# Designing a minibinder against Haloferax ferredoxin

An isoleucine on a loop of Haloferax ferredoxin offered a greasy side chain close to an aspartate, a phenylalanine and two prolines. This patch and a neighbouring helical surface formed the site for a 67-residue minibinder. All structures here were modelled, and all outcomes were predicted from them rather than measured.

Target sequence: MFEIEIDRDACDGIFACLTRDERFIEDDDGLATVDPNAAGVVSVSRDGDRVVATVDGDIDDANLAAKACPPNAIVIREAET

Starting binder: SIRGVFREIYLRIKPIIELHGGEESVLDRADELNHDLYYLWKNSDLSESELKRVMFERFDDFVAAVN

From binder helix 1, F6 and Y10 rested on that isoleucine, target I14, while R7 paired with target E26. From helix 2, Y38, W41 and K42 gathered around target D12, and D28 and D31 faced the basic part of the site, target R20 and K67. Mutations always refer to the binder, and each variant was compared with its parent, the best design up to that point.

## The two helices and the target loops

I9L left predicted binding unchanged, and the parent was kept. Neither isomer touched the target steadily from this helix 1 position, although nearby Y10 shifted from target I14 toward L18 and T19.

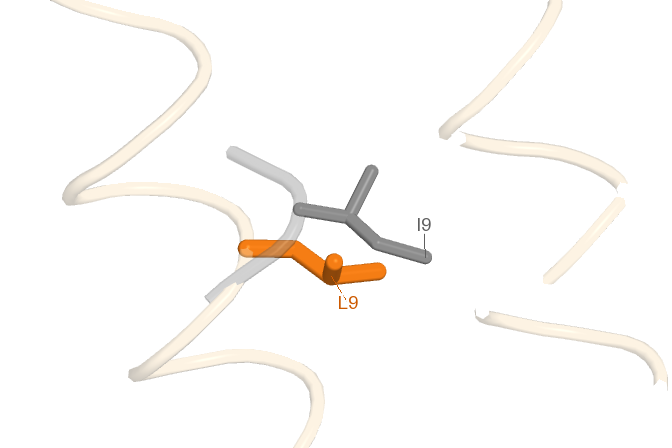
Binder I9L, with no target residue near enough to draw; close-ups show old side chains in gray, new ones in orange and target residues in blue. Only one of the repeated predictions is pictured each time, with dashes for its possible hydrogen bonds; a bond that most other predictions lack is treated as absent in the text.

K14S with Y38M ranked worse, and the variant could not be placed reliably. In the parent, K14 lay against target T19, while Y38 hydrogen-bonded to target D12 and covered I14, P70 and P71. Methionine has neither a ring nor a polar donor, a plausible cost that could not be separated from that of K14S.

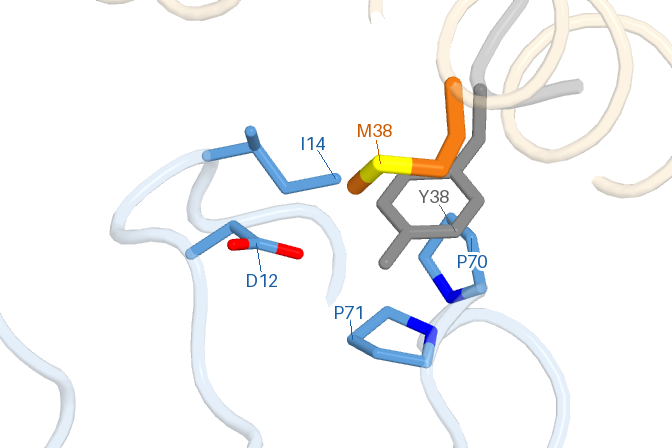
Binder Y38M near target D12, I14, P70 and P71.

The combination R7K, N34M and Y38I ranked far worse, again with no dependable binding geometry. R7 had reached target E26, F15 and the backbone of G13 and G30, whereas N34 had only grazed the surface. Both variants lacking a ring at 38 thus fared poorly, though each carried other changes.

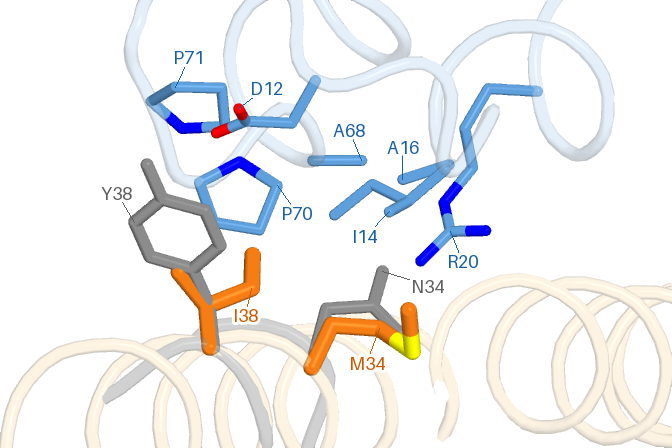
Binder Y38I and N34M, overlaid on the parent's pose, near target D12, I14, R20 and P70.

R7F, Y10I and K14Q together ranked level with the parent and were not adopted. F7 kept contact with target F15 but gave up the E26 salt bridge and the backbone hydrogen bonds. The smaller I10 still met target I14 and A16, and Q14 formed hydrogen bonds to target R20 and the T19 backbone. These gains may have offset the losses.

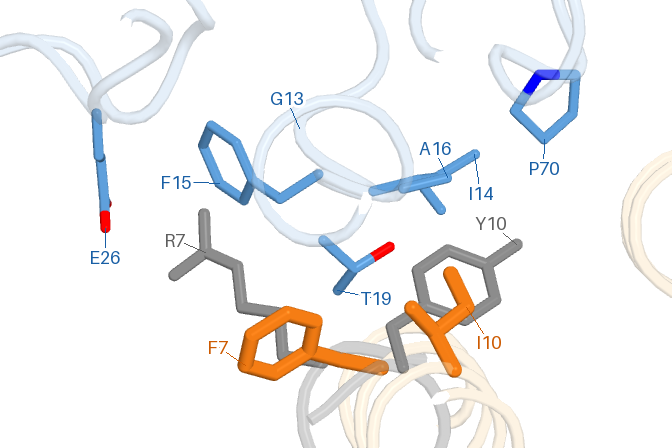
Binder Y10I and R7F beside target I14, F15, A16 and E26.

H35F with Y38W made no difference to predicted binding, so the parent stayed. F35 traded a hydrogen bond to the backbone of target K67 for packing against C69, while keeping P70. W38 reproduced the tyrosine's contacts, including the bond to target D12, as suits another ring with a hydrogen-bond donor.

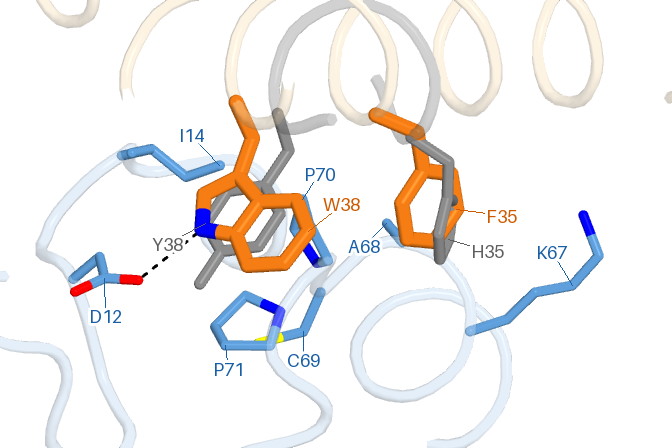
Binder Y38W and H35F against target D12, I14, K67 and P70.

A variant carrying R7H, L27F and D31G also ranked about the same and was set aside. H7 hydrogen-bonded to target E26, F27 lay on target R20 instead of L64, and glycine surrendered D31's salt bridges to target R20 and K67. The binder shifted and its R3 paired with target D12, which perhaps compensated.

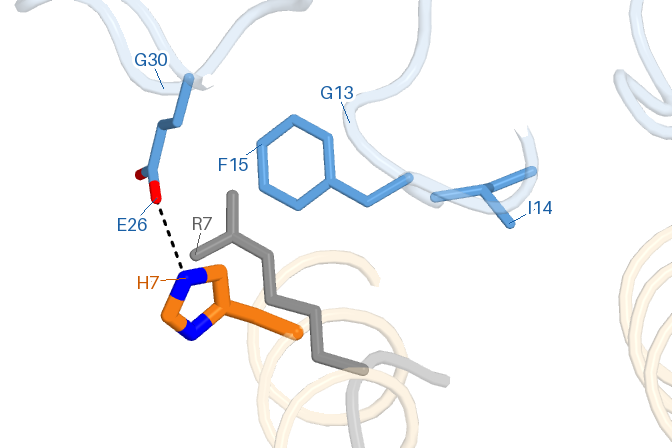
Binder R7H near target G13, F15, E26 and G30.

With L27Y alone, predicted binding was unchanged and leucine was retained. The larger tyrosine kept target L64 and also reached R20, but the extra contact brought no evident benefit.

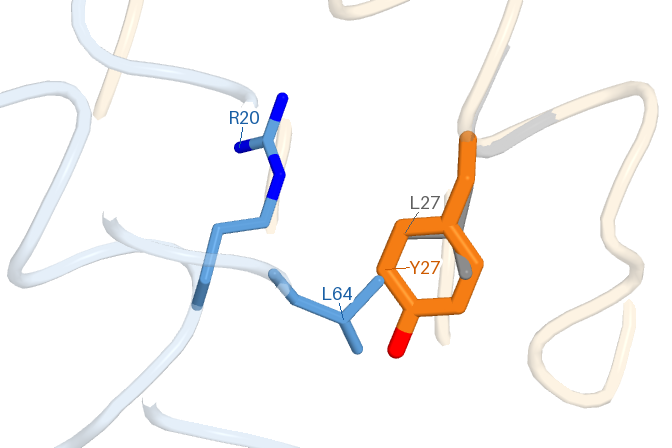
Binder L27Y beside target R20 and L64.

F6W with Y38W ranked better and became the parent. Both tryptophans lay on target I14, and W38 kept the D12 hydrogen bond and the packing on both prolines. Broader rings may have covered the isoleucine more fully, even as Y10 moved off it. Neither mutation was tested alone, so the gain belonged to the pair.

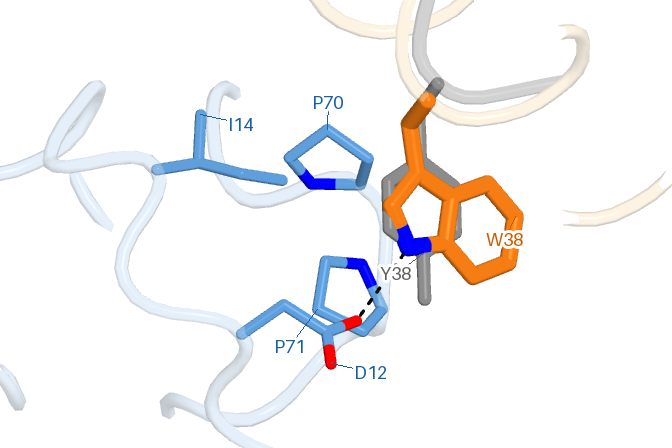
Binder Y38W among target D12, I14, P70 and P71.

K42A was expected to be a weaker binder and was dropped. The lysine had formed a salt bridge with target D12, whereas alanine made no lasting contact. This single change suggested that a positive charge beside the aspartate was useful.

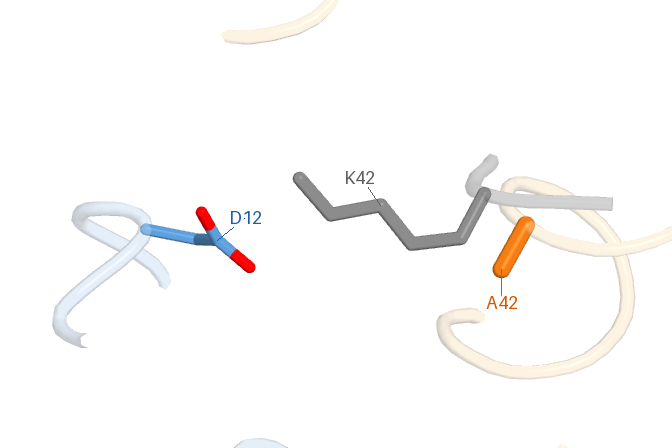
Binder K42A opposite target D12.

Predicted binding was reduced by W6F, R7F and N34L, and the model gave no trustworthy pose. The set shrank the ring over target I14, removed the charge paired with target E26 and made a marginal polar position greasy. R7F had been tolerated in other company, so it could not simply be blamed.

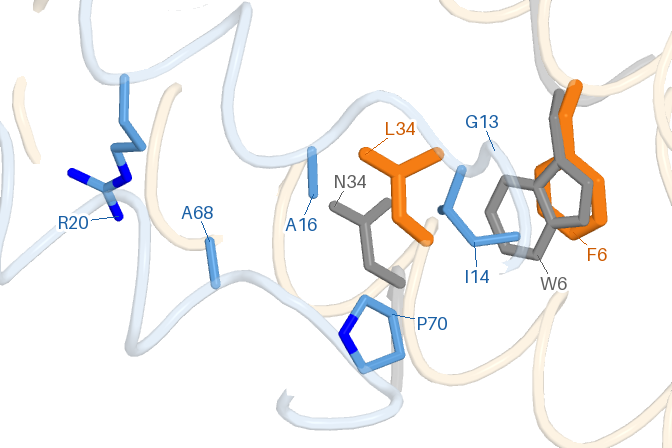
Binder N34L and W6F near target I14, A16, R20 and P70.

Y10W with W41F ranked far worse, leaving the binder's placement uncertain. Y10 had fitted against target F15, L18 and T19, and W41 against target D12. The larger ring may have crowded the first spot, or the smaller one may have underfilled the second.

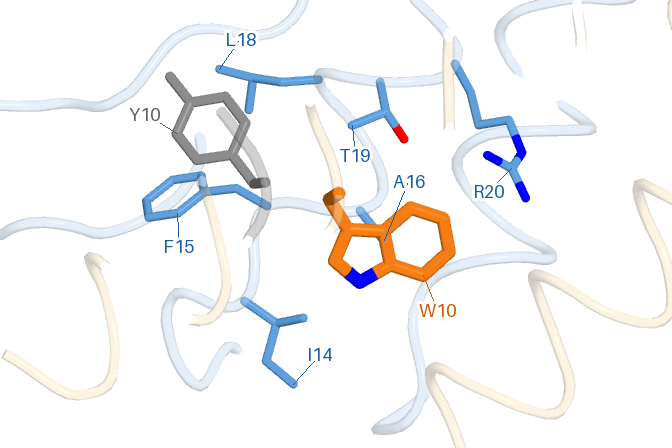
Binder Y10W near target F15, L18 and T19.

## Around target R20 and the adjoining rim

D28N ranked far better and was carried forward. In helix 2, the aspartate had paired with target K67, but the neutral asparagine hydrogen-bonded to target R20. Binder E24 gained a salt bridge to R20, binder D31 lost its own to K67, and I17 and L27 settled on target T19. Removing one charge apparently let the polar network regroup around the arginine.

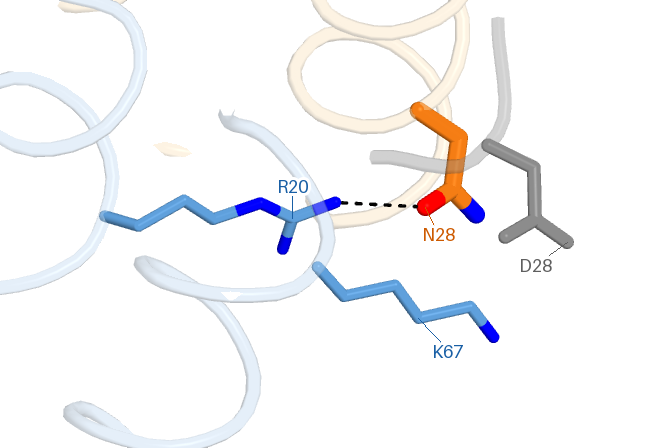
Binder D28N with target R20 and K67.

The modelled interface deteriorated sharply with L27F, D31S and K42L. F27 preserved the leucine's contacts, but serine lost the salt bridge to target R20, and binder N28 lost its bond there too. K42 only brushed target D12 in this parent, and leucine made no stable contact. Disruption around R20 was a likely cause, although the earlier parent had tolerated a variant lacking D31.

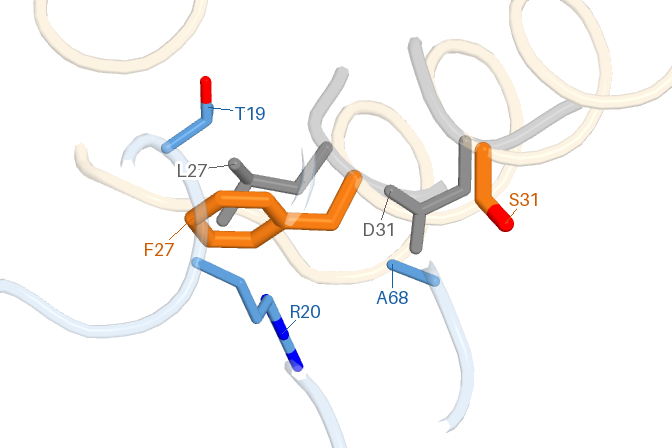
Binder L27F and D31S near target T19, R20 and A68.

Y10M, I17V and E24T ranked worse as a group. Methionine still packed broadly, on target I14, F15, A16 and T19, but the shorter V17 left T19, and T24 could not replace the salt bridge to target R20. Binder N28 turned to target K67, further thinning the contacts around the arginine.

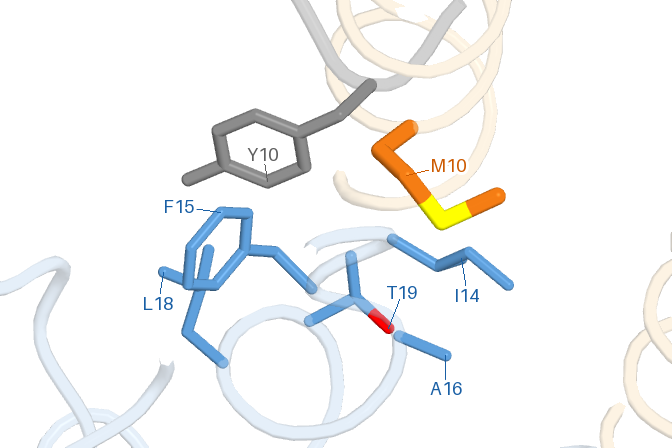
Binder Y10M against target I14, F15, A16 and T19.

H35F alone left predicted binding where it was, and histidine stayed for this round. Phenylalanine kept the packing on target A68 and P70 but could not hydrogen-bond to the backbone of K67 and A68. Those bonds therefore seemed dispensable.

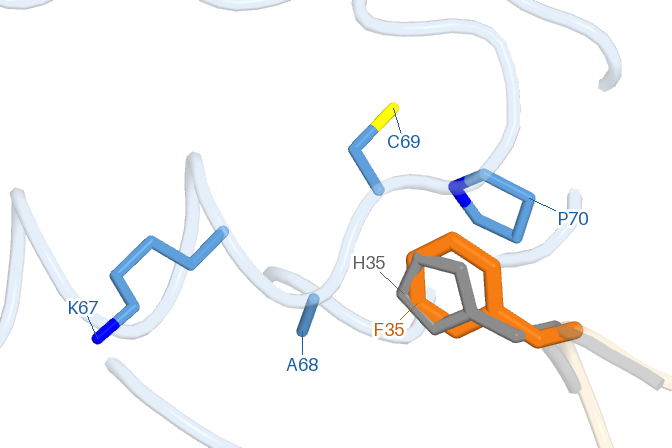
Binder H35F beside target K67, A68, C69 and P70.

E24Q, L27M and N34D produced a variant expected to bind far more weakly. D34 gained a salt bridge to target R20 but abandoned target I14. Meanwhile Q24 lost its pairing with R20, M27 scarcely reached it, and the bond from N28 disappeared. A new ion pair apparently could not replace the existing arrangement.

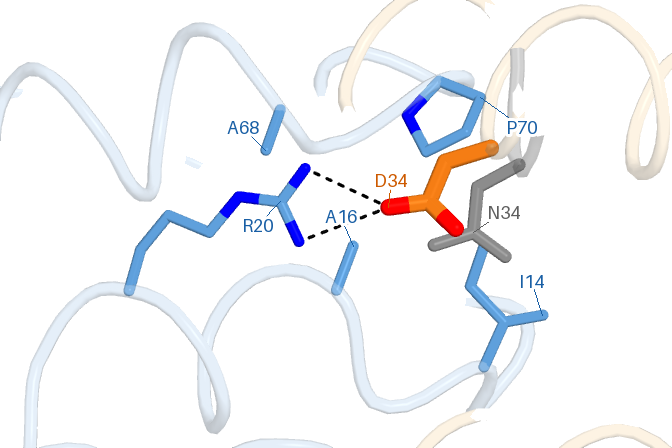
Binder N34D near target I14, A16 and R20.

L19K ranked about the same and was not kept. Neither side chain at this helix 1 position engaged the target, and new contacts between binder R3 and target D12 did not alter the outcome.

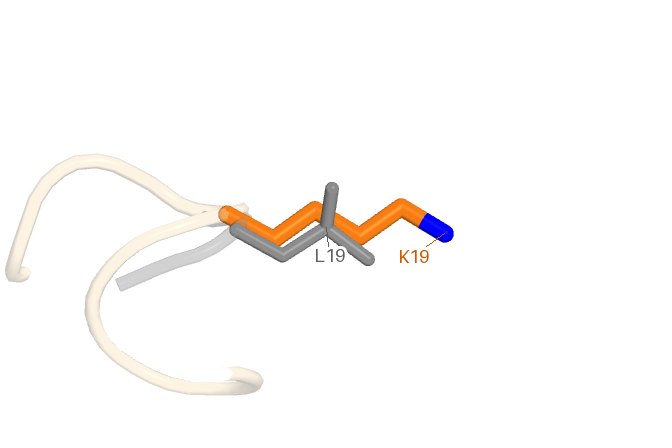
Binder L19K, with no target residue close enough to be shown.

Predicted binding improved with P15A, E32K and H35F, and all three were kept. F35 rested on target P70, and K42 regained its salt bridge to target D12. Positions 15 and 32 made no steady contact before or after, and H35F alone had been neutral, so direct contacts explained little. Replacing proline might have steadied helix 1, and lysine might have suited an acidic target, but neither was tested separately.

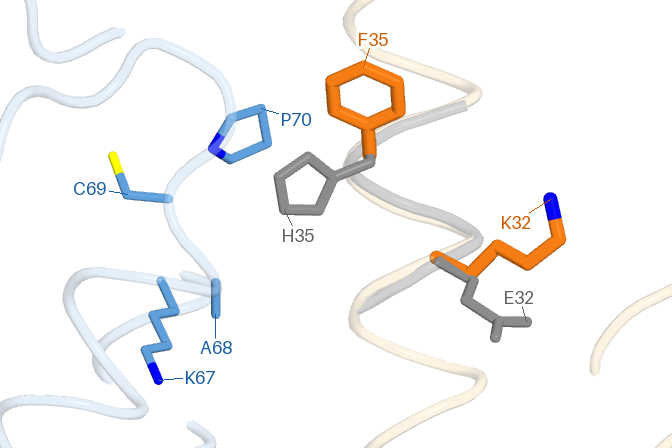
Binder H35F and E32K near target K67, A68, C69 and P70.

## The site as a whole

This last variant was the best overall. It carried F6W, P15A, D28N, E32K, H35F and Y38W, ranked far better than the start, and had a confidently predicted interface.

Final binder: SIRGVWREIYLRIKAIIELHGGEESVLNRADKLNFDLWYLWKNSDLSESELKRVMFERFDDFVAAVN

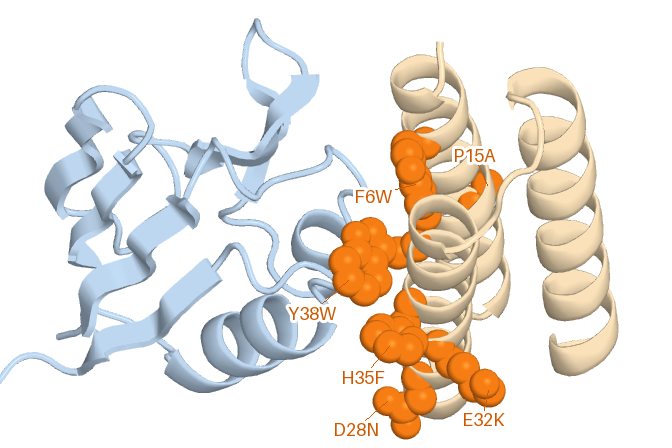
The final complex, with the target pale blue, the binder pale orange and the side chains changed from the start as orange spheres.

The predictions favored large aromatics at binder positions 6 and 38 over target I14, with the ring at 38 also covering P70 and P71 and donating a hydrogen bond to D12. Binder W41 and a positive K42 completed that patch. Y10 lay along target F15, L18 and T19, and either histidine or phenylalanine at 35 served against P70. R7 paired with target E26, though some variants managed without that salt bridge.

Around target R20, the predictions favored acidic E24 and D31 with a neutral amide at 28, supported by I17 on target T19. They argued against aspartate at 28 and alanine at 42. More tentatively, since the mutations came in groups, they also disfavored a non-aromatic residue at 38, tryptophan at 10 combined with phenylalanine at 41, and changes that dismantled the network around R20.